Designing a minibinder against a UPF0033 domain-containing protein

A tyrosine stands out among the leucines and charged side chains that line one helical face of the target, a UPF0033 domain-containing protein from Alcanivoracaceae. The binder is a helical miniprotein of 74 residues. All structures and binding outcomes here are computed predictions, and none is a measurement.

Target sequence: MNEVIRMTKHQMSEHKVDLHVDASTLQCPLPLLKTRQALRQLRAGQLLEVIATDTGSANDIPAYLRQSCHALVRMGESKGCYYFVIRCGTQEP

Starting binder: QKKKKNKPNGEELIELLIDYVEFIKEILRKASPDMQESFEEQLEKAKESGDPEEILEVATKFLQKFLKYRRKKK

Backbone model:
């Protein structure tokens, strides 16, 4: 009944997301760490949205994803906010 | 469900820090054994201090080294 997580459309939230992480007040490396933690809670194919304002995170999160089984579906920047939509990959047991 | 504050508490911070260290080990192992060895040495020194911020600093330093390594390989 509360499956509707977000009714508002975000520019970067064109896909339905399964989990949203707001890291917008955190400094590097905390946004990356919360992203990694959130992905461990998701199953393969689910989508995570992460919002960050720290410039270091704009580099760290993509770098992490390139070394992981997860895929960066979309990345955007608007008014000092960085937006990431990430597809959770298959995680080893 | 209401979202929790985006700042981690002390327990959450420790869990995040452990995960961060494992992540750095993984990427360095694939990139360069020399960087991995150097990371582990500096990590042990930071652990001896007992200060989680020193561990964070070392891990972030090596993440930045990894990012530079990747750019130069191209």
């Amino acid at each position: 009944m509360n499956e509707v997580i977000r009714m508002t459309k975000h520019q970067m939230s064109e896909h339905k997301v399964d989990l949203h992480v707001d890291a917008s007040t955190l400094q590097c490396p905390l946004p990356l760490l919360k992203t990694r933690q959130a992905l461990r809670q998701l199953r393969a194919g689910q989508l995570l949205e992460v919002i960050a304002t720290d410039t270091g995170s704009a580099n760290d999160i993509p770098a992490y994803l390139r070394q992981s089984c997860h895929a960066l579906v979309r990345m955007g920047e608007s008014k000092g906010c960085y937006y990431f939509v990430i597809r959770c990959g298959t995680q080893e047991p | 469900q209401k979202k929790k504050k985006n700042k981690p508490n002390g327990e959450e911070l420790i869990e995040l820090l452990i995960d961060y260290v494992e992540f750095i080990k993984e990427i360095l192992r694939k990139a360069s054994p020399d960087m991995q060895e150097s990371f582990e040495e500096q990590l042990e020194k930071a652990k001896e201090s007992g200060d989680p911020e020193e561990i964070l600093e070392v891990a972030t330093k090596f993440l930045q080294k990894f990012l530079k390594y990747r750019r130069k390989k191209k």

Each candidate adds mutations to the template, the best binder so far, and is compared with it. The first template is the starting binder, which the model cannot place reliably on the target.

Q: What does p.Asp19His/p.Glu22Tyr do in the binder's first helix?

A: Predicted binding is reduced. Two acids give way to rings, but neither version docks convincingly, so no contacts explain the drop. The template stays.

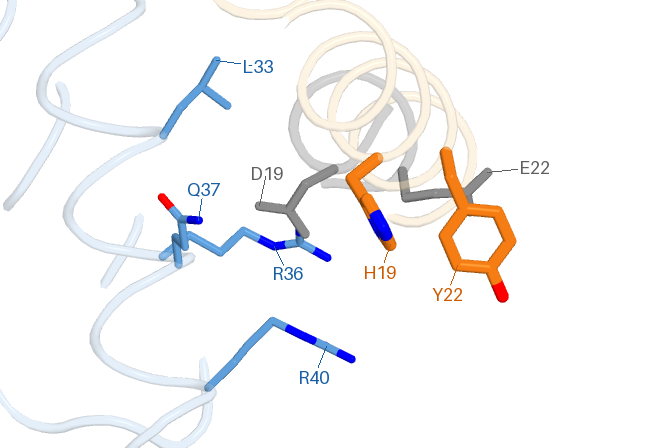
The p.Asp19His/p.Glu22Tyr mutations near target Leu33, Arg36, Gln37 and Arg40, with old side chains gray, new ones orange and target residues blue. These views use one predicted model apiece and draw its polar contacts as dashes; the text goes by what most predictions agree on, which may be fewer bonds.

Q: How does p.Glu12Thr/p.Ile27Ser/p.Leu56Val/p.Phe66Leu fare?

A: It is expected to be a weaker binder and is dropped. Side chains shrink in the first and third helices, and the placement remains too uncertain to interpret.

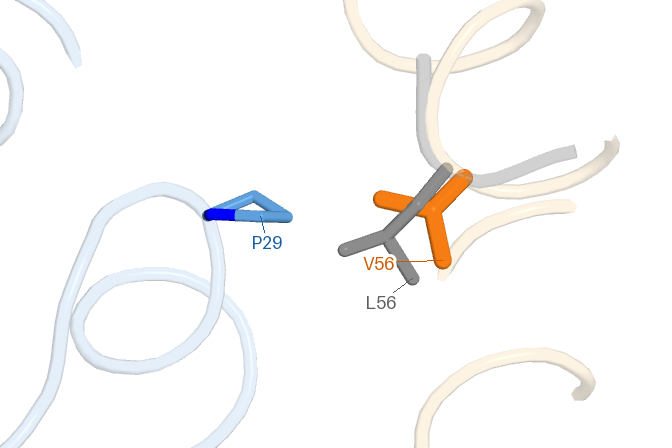
The p.Leu56Val mutation beside target Pro29.

Q: What about p.Lys7Phe/p.Glu12Asp/p.Tyr20Trp/p.Glu22Leu?

A: This set is predicted to be deleterious. Extra hydrophobic surface in the opening loop and first helix yields no dependable pose, and the template is unchanged.

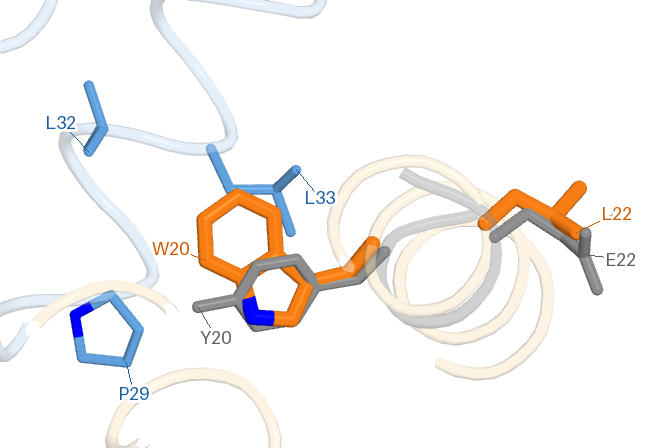
The p.Tyr20Trp/p.Glu22Leu mutations near target Pro29, Leu32 and Leu33, with the old binder overlaid on the new pose.

Q: What follows from p.Lys7Ser/p.Glu15Tyr/p.Phe23Ile/p.Phe66Asn?

A: The candidate is less likely to bind, by the model, and is set aside. Helical phenylalanines are replaced, but without a trustworthy complex their role is unclear.

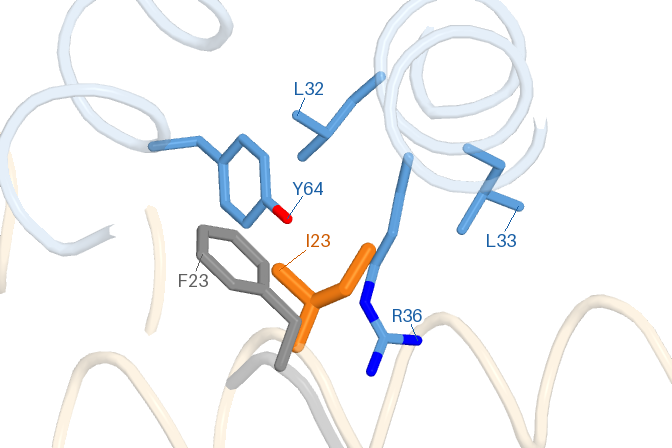
The p.Phe23Ile mutation near target Leu32, Leu33, Arg36 and Tyr64.

Q: How does p.Glu12Asp/p.Leu16Lys/p.Asp19Asn/p.Leu56Met compare?

A: It is predicted to bind more weakly and is not kept. The first helix becomes more positive, though again there are no reliable contacts to consult.

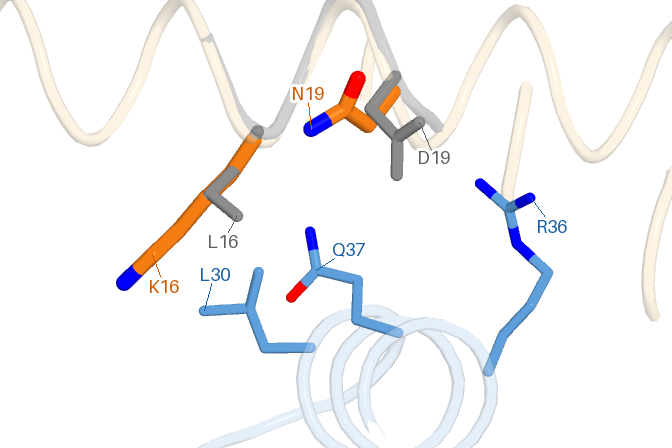
The p.Leu16Lys/p.Asp19Asn mutations near target Leu30, Arg36 and Gln37, with the old binder overlaid on the new pose.

Q: What happens with p.Lys5Pro/p.Gln64His?

A: Predicted binding is improved, and this becomes the template. The binder now settles into a credible pose, where His64 in its third helix hydrogen-bonds to target Asp60. Pro5, in the opening loop, makes no lasting contact. Histidine's ability to donate a hydrogen bond to an acid may matter, but the mutations are not tested separately.

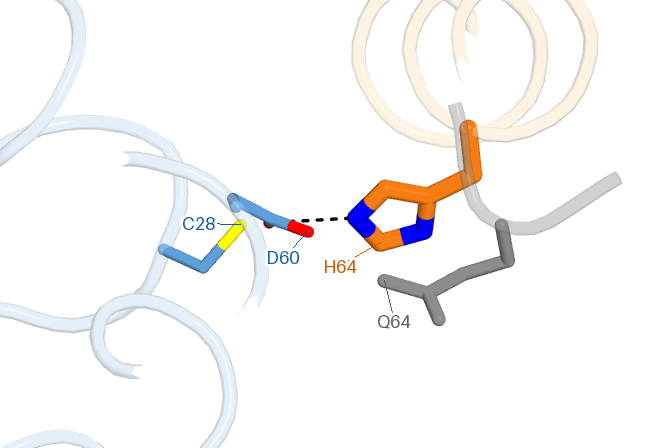
The p.Gln64His mutation near target Cys28 and Asp60.

Q: What is the effect of p.Asp19Asn/p.His64Ser?

A: The candidate is expected to be a far weaker binder, so the template stands. There, binder Asp19 forms salt bridges with target Arg36 and Arg40, while binder His64 bonds to target Asp60. Asparagine lacks the charge and serine has less reach. Either change could explain why the pose becomes uncertain.

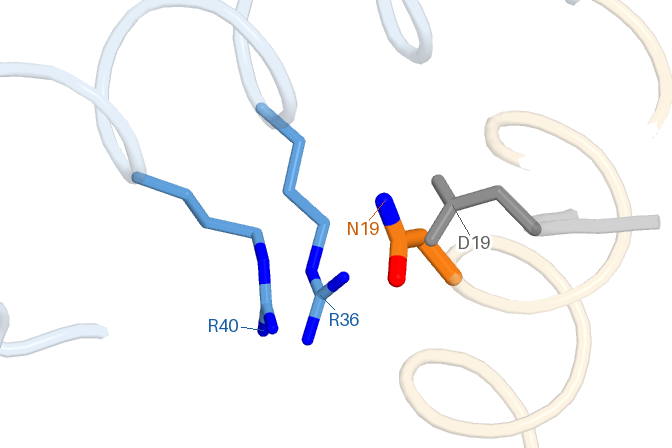
The p.Asp19Asn mutation beside target Arg36 and Arg40.

Q: How does the first helix take p.Phe23Leu/p.Lys25Arg?

A: The pair is predicted to be beneficial and is carried forward. Binder Phe23 lies against target Arg36 and Tyr64, whereas Leu23 nestles against target Leu32, Leu33 and Arg36 in a shifted pose. Binder Glu26 gains a salt bridge to target Arg36, and binder Asp19 loses its bridge to target Arg40. Position 25 stays clear of the target, suggesting that leucine's fit to the greasy patch matters more.

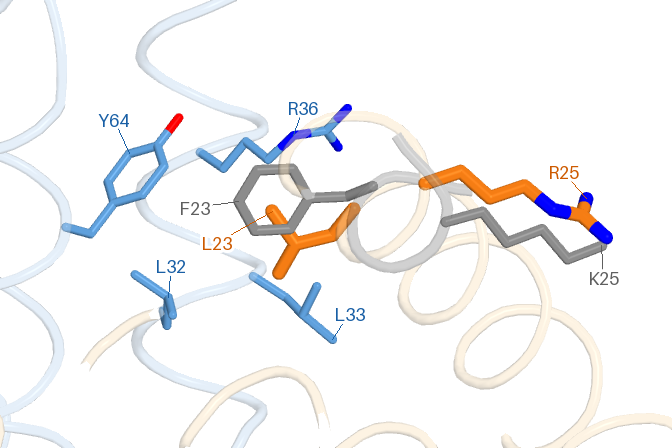
The p.Phe23Leu/p.Lys25Arg mutations with target Leu32, Leu33, Arg36 and Tyr64.

Q: What comes of p.Asn6Ser/p.Thr60Asn/p.Leu63Trp/p.Phe66His?

A: This candidate is predicted to bind more tightly and becomes the template. In the third helix, Leu63 touches only target Leu32. Trp63 also covers target Asp60 and Tyr64 and hydrogen-bonds to that aspartate. A broad ring with a polar NH plausibly suits this mixed surface, though its contribution is not isolated. Binder Asn60 grazes target Pro29, Ser6 makes no persistent contact, and His66 loses the backbone hydrogen bond between Phe66 and target Gln67.

The pose also moves. Binder Leu16 meets target Leu33 as binder Leu23 leaves it, and binder Leu56 reaches target Pro29. Binder Asp19 trades a hydrogen bond with target Gln37 for a salt bridge with target Arg36.

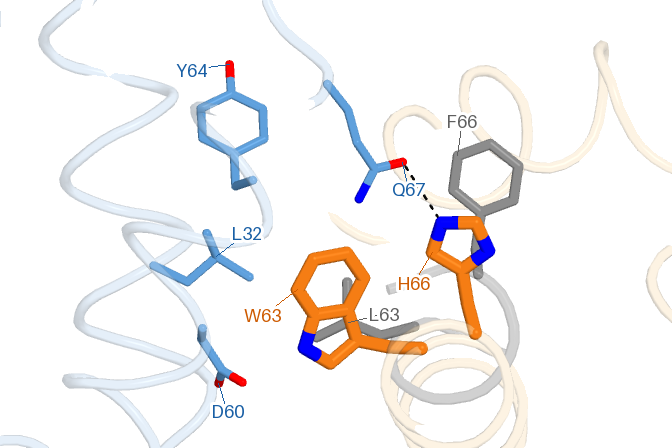
The p.Leu63Trp/p.Phe66His mutations near target Leu32, Asp60, Tyr64 and Gln67.

Q: Where does p.Lys2Leu/p.Lys3Glu/p.Tyr20Asp/p.Leu23Arg lead?

A: Predicted binding is sharply reduced, no clear pose survives, and the candidate is dropped. In the template, binder Tyr20 rests on target Pro29 and Leu33, and binder Leu23 on target Arg36 and Tyr64. Putting charges into this packing is the likely problem, since the two loop lysines hold no regular contact.

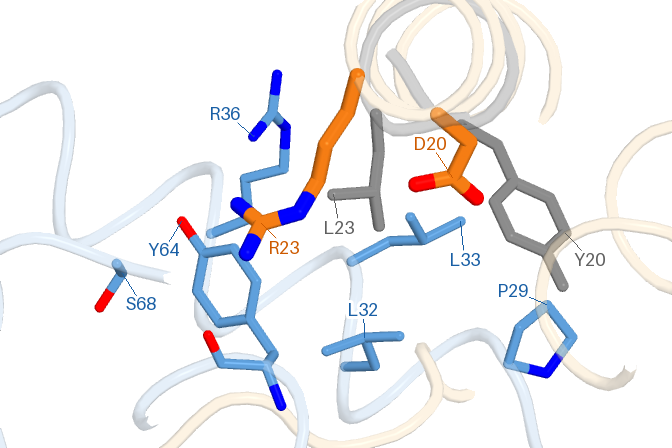
The p.Tyr20Asp/p.Leu23Arg mutations, overlaid on the earlier pose, near target Pro29, Leu32, Leu33, Arg36 and Tyr64.

Q: And p.Ser6Tyr/p.Lys7Arg/p.Glu12Arg/p.His64Leu?

A: It is much less likely to bind, by the model, and is discarded. The template's Glu12 pairs with target Lys34, so arginine there would turn attraction into repulsion. Binder Lys7 and His64 only brush target Thr25 and Cys28, respectively, and Ser6 has no stable partner. Charge reversal is a reasonable suspect, but the candidate has no reliable pose to confirm it.

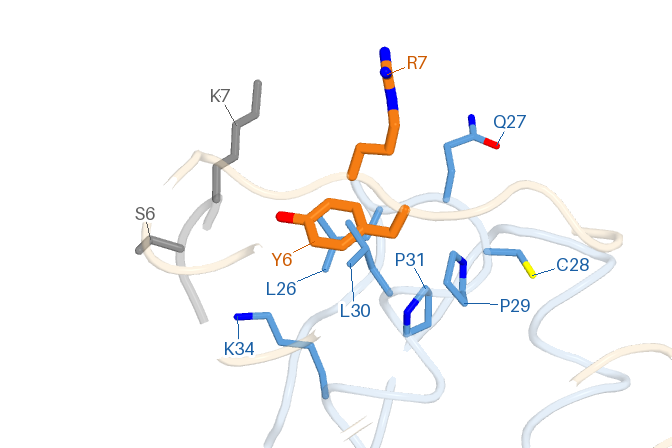
The p.Ser6Tyr/p.Lys7Arg mutations, overlaid on the earlier pose, near target Leu26 through Pro31 and Lys34.

Q: What does p.Gln1Val/p.Glu26Phe do?

A: The pair is predicted to be roughly neutral, and the template stays. Binder Glu26 gives up its salt bridge to target Arg36, and neither new residue finds a lasting partner. That bridge appears dispensable.

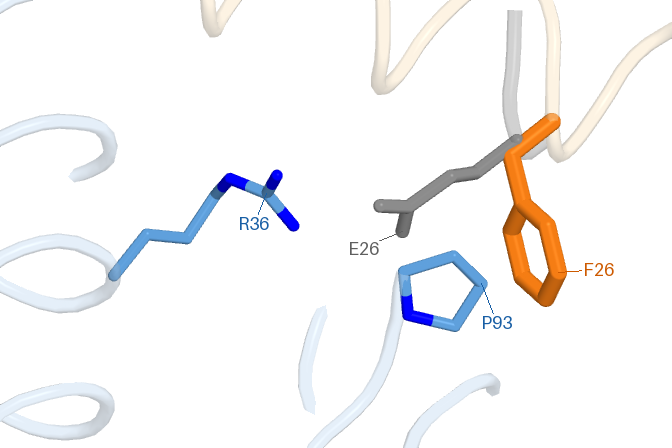
The p.Glu26Phe mutation with target Arg36 and Pro93.

Q: How about p.Leu16Lys/p.Glu26Arg?

A: The candidate is predicted to bind far more weakly, loses its defined pose, and is not kept. Lysine puts a charge where binder Leu16 sits against target Leu33. Since Glu26 seems expendable, suspicion falls on position 16, although binder Arg26 could also repel target Arg36.

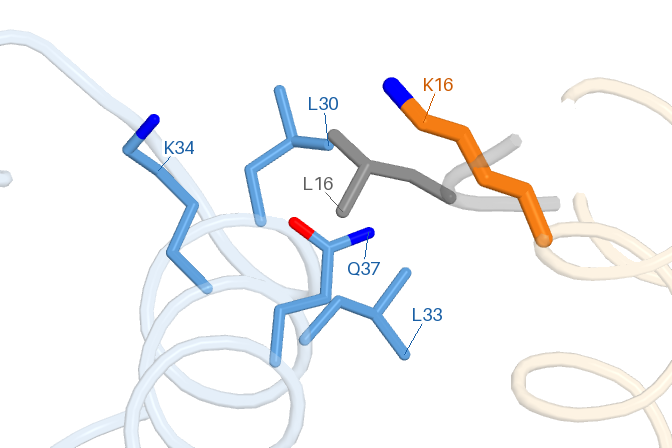
The p.Leu16Lys mutation near target Leu30, Leu33, Lys34 and Gln37.

Q: What results from p.Lys3Val/p.Leu16Trp?

A: These mutations are predicted to be strongly deleterious and are left behind. The model can no longer place the binder with confidence. Binder Lys3 has no consistent contact to lose, so tryptophan is probably too bulky for leucine's place against target Leu33. Hydrophobicity alone seems insufficient here.

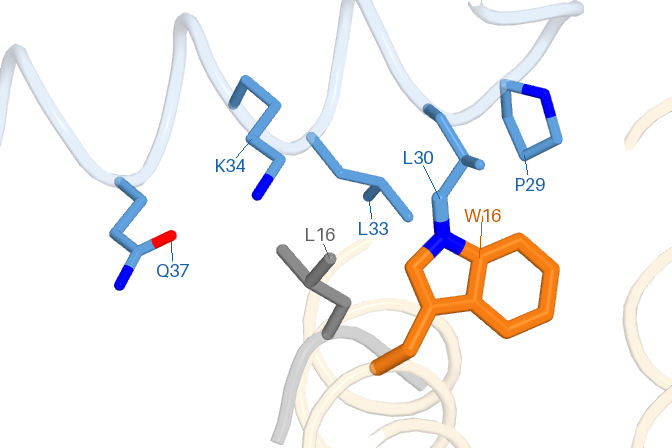
The p.Leu16Trp mutation near target Pro29, Leu30, Leu33, Lys34 and Gln37.

Q: How does p.Lys4Asn/p.Pro5Asp/p.Leu16Asp/p.Leu56Asp perform?

A: It is expected to be a much weaker binder, without a settled pose, and the template remains. Binder Pro5, Leu16 and Leu56 lie against target Asp22, Leu33 and Pro29, respectively, while Lys4 is unengaged. Aspartates would face a like charge at the first spot and nonpolar partners at the others, so several causes are possible.

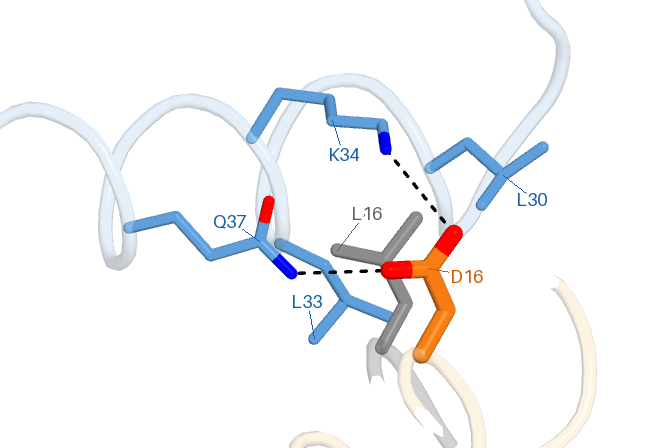
The p.Leu16Asp mutation near target Leu30, Leu33, Lys34 and Gln37.

Q: What does p.Lys65Arg/p.His66Phe/p.Arg70Ile/p.Lys74Gln do at the binder's C-terminal end?

A: It is more likely to bind, by the model, and becomes the template. None of the old residues holds a contact. Now the restored Phe66 and new Ile70 both lean on target Gln67, perhaps because nonpolar groups can cover its side-chain carbons. Binder Gln74 skims target Arg66, and binder Arg65 stays free. Elsewhere, binder Leu16 reaches target Gln37, and binder Asp19 swaps its bridge to target Arg36 for a hydrogen bond to that glutamine.

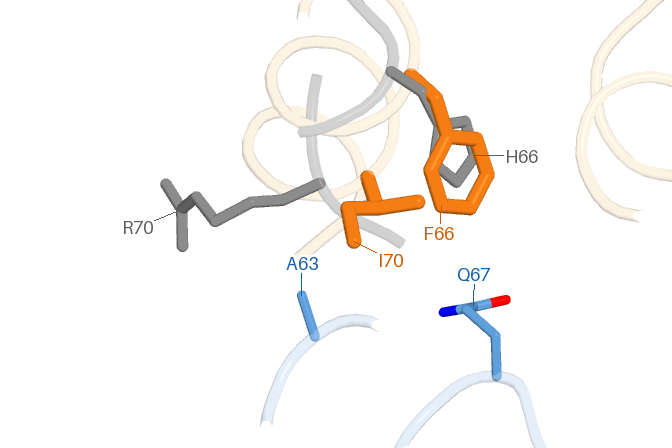
The p.His66Phe/p.Arg70Ile mutations near target Ala63 and Gln67.

Q: What changes with p.Glu22Gln/p.Ile27Leu in the first helix?

A: Predicted binding is improved, and both mutations are kept. Binder Leu27 reaches target Gln67, which Ile27 does not, possibly because leucine branches farther from the backbone. Gln22 loses the faint touch of Glu22 on target Arg36. That arginine pairs with binder Asp19 again and releases binder Glu26, while Asp19 lets go of target Gln37. Neither mutation can be credited alone.

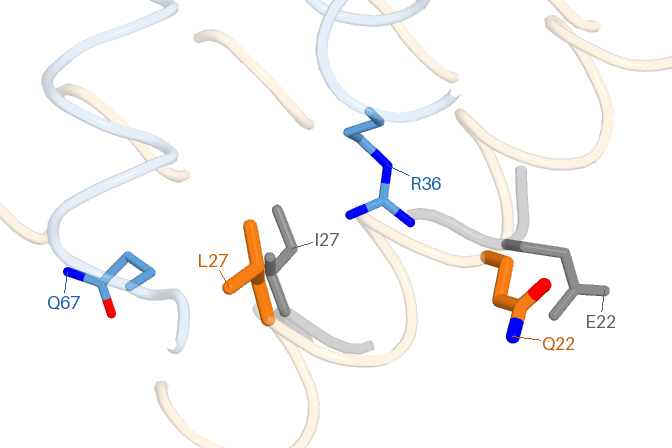
The p.Glu22Gln/p.Ile27Leu mutations near target Arg36 and Gln67.

This last candidate is the best overall. It has a confidently modelled interface and is predicted to bind far more tightly than the starting binder.

Final binder: QKKKPSKPNGEELIELLIDYVQLIRELLRKASPDMQESFEEQLEKAKESGDPEEILEVANKFWHRFLKYIRKKQ

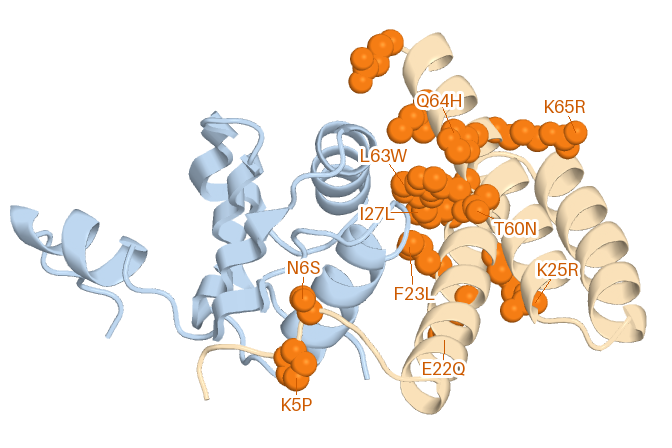
The final complex, with the target pale blue, the binder pale orange and side chains that differ from the start as orange spheres.

The predictions favor a nonpolar center edged with acids. On the binder's first helix, Leu13 covers target Leu30, Leu16 meets target Leu33 and Gln37, Tyr20 spans target Pro29 and Leu33, and Leu23 rests on target Arg36 and Tyr64. Binder Glu12 pairs with target Lys34 and hydrogen-bonds to target Gln37, while binder Asp19 bridges target Arg36 and Arg40.

On the third helix, the model favors leucine at 56 against target Pro29, and tryptophan at 63 over target Leu32, Asp60 and Tyr64, bonded to the aspartate. Binder Phe66 joins binder Leu27 in giving target Gln67 nonpolar cover. The predictions argue against charges at binder positions 16, 20, 23 and 56, a bulky ring at 16, losing the acids at 12 and 19, and perhaps replacing His64, although each warning comes from mutations made in combination.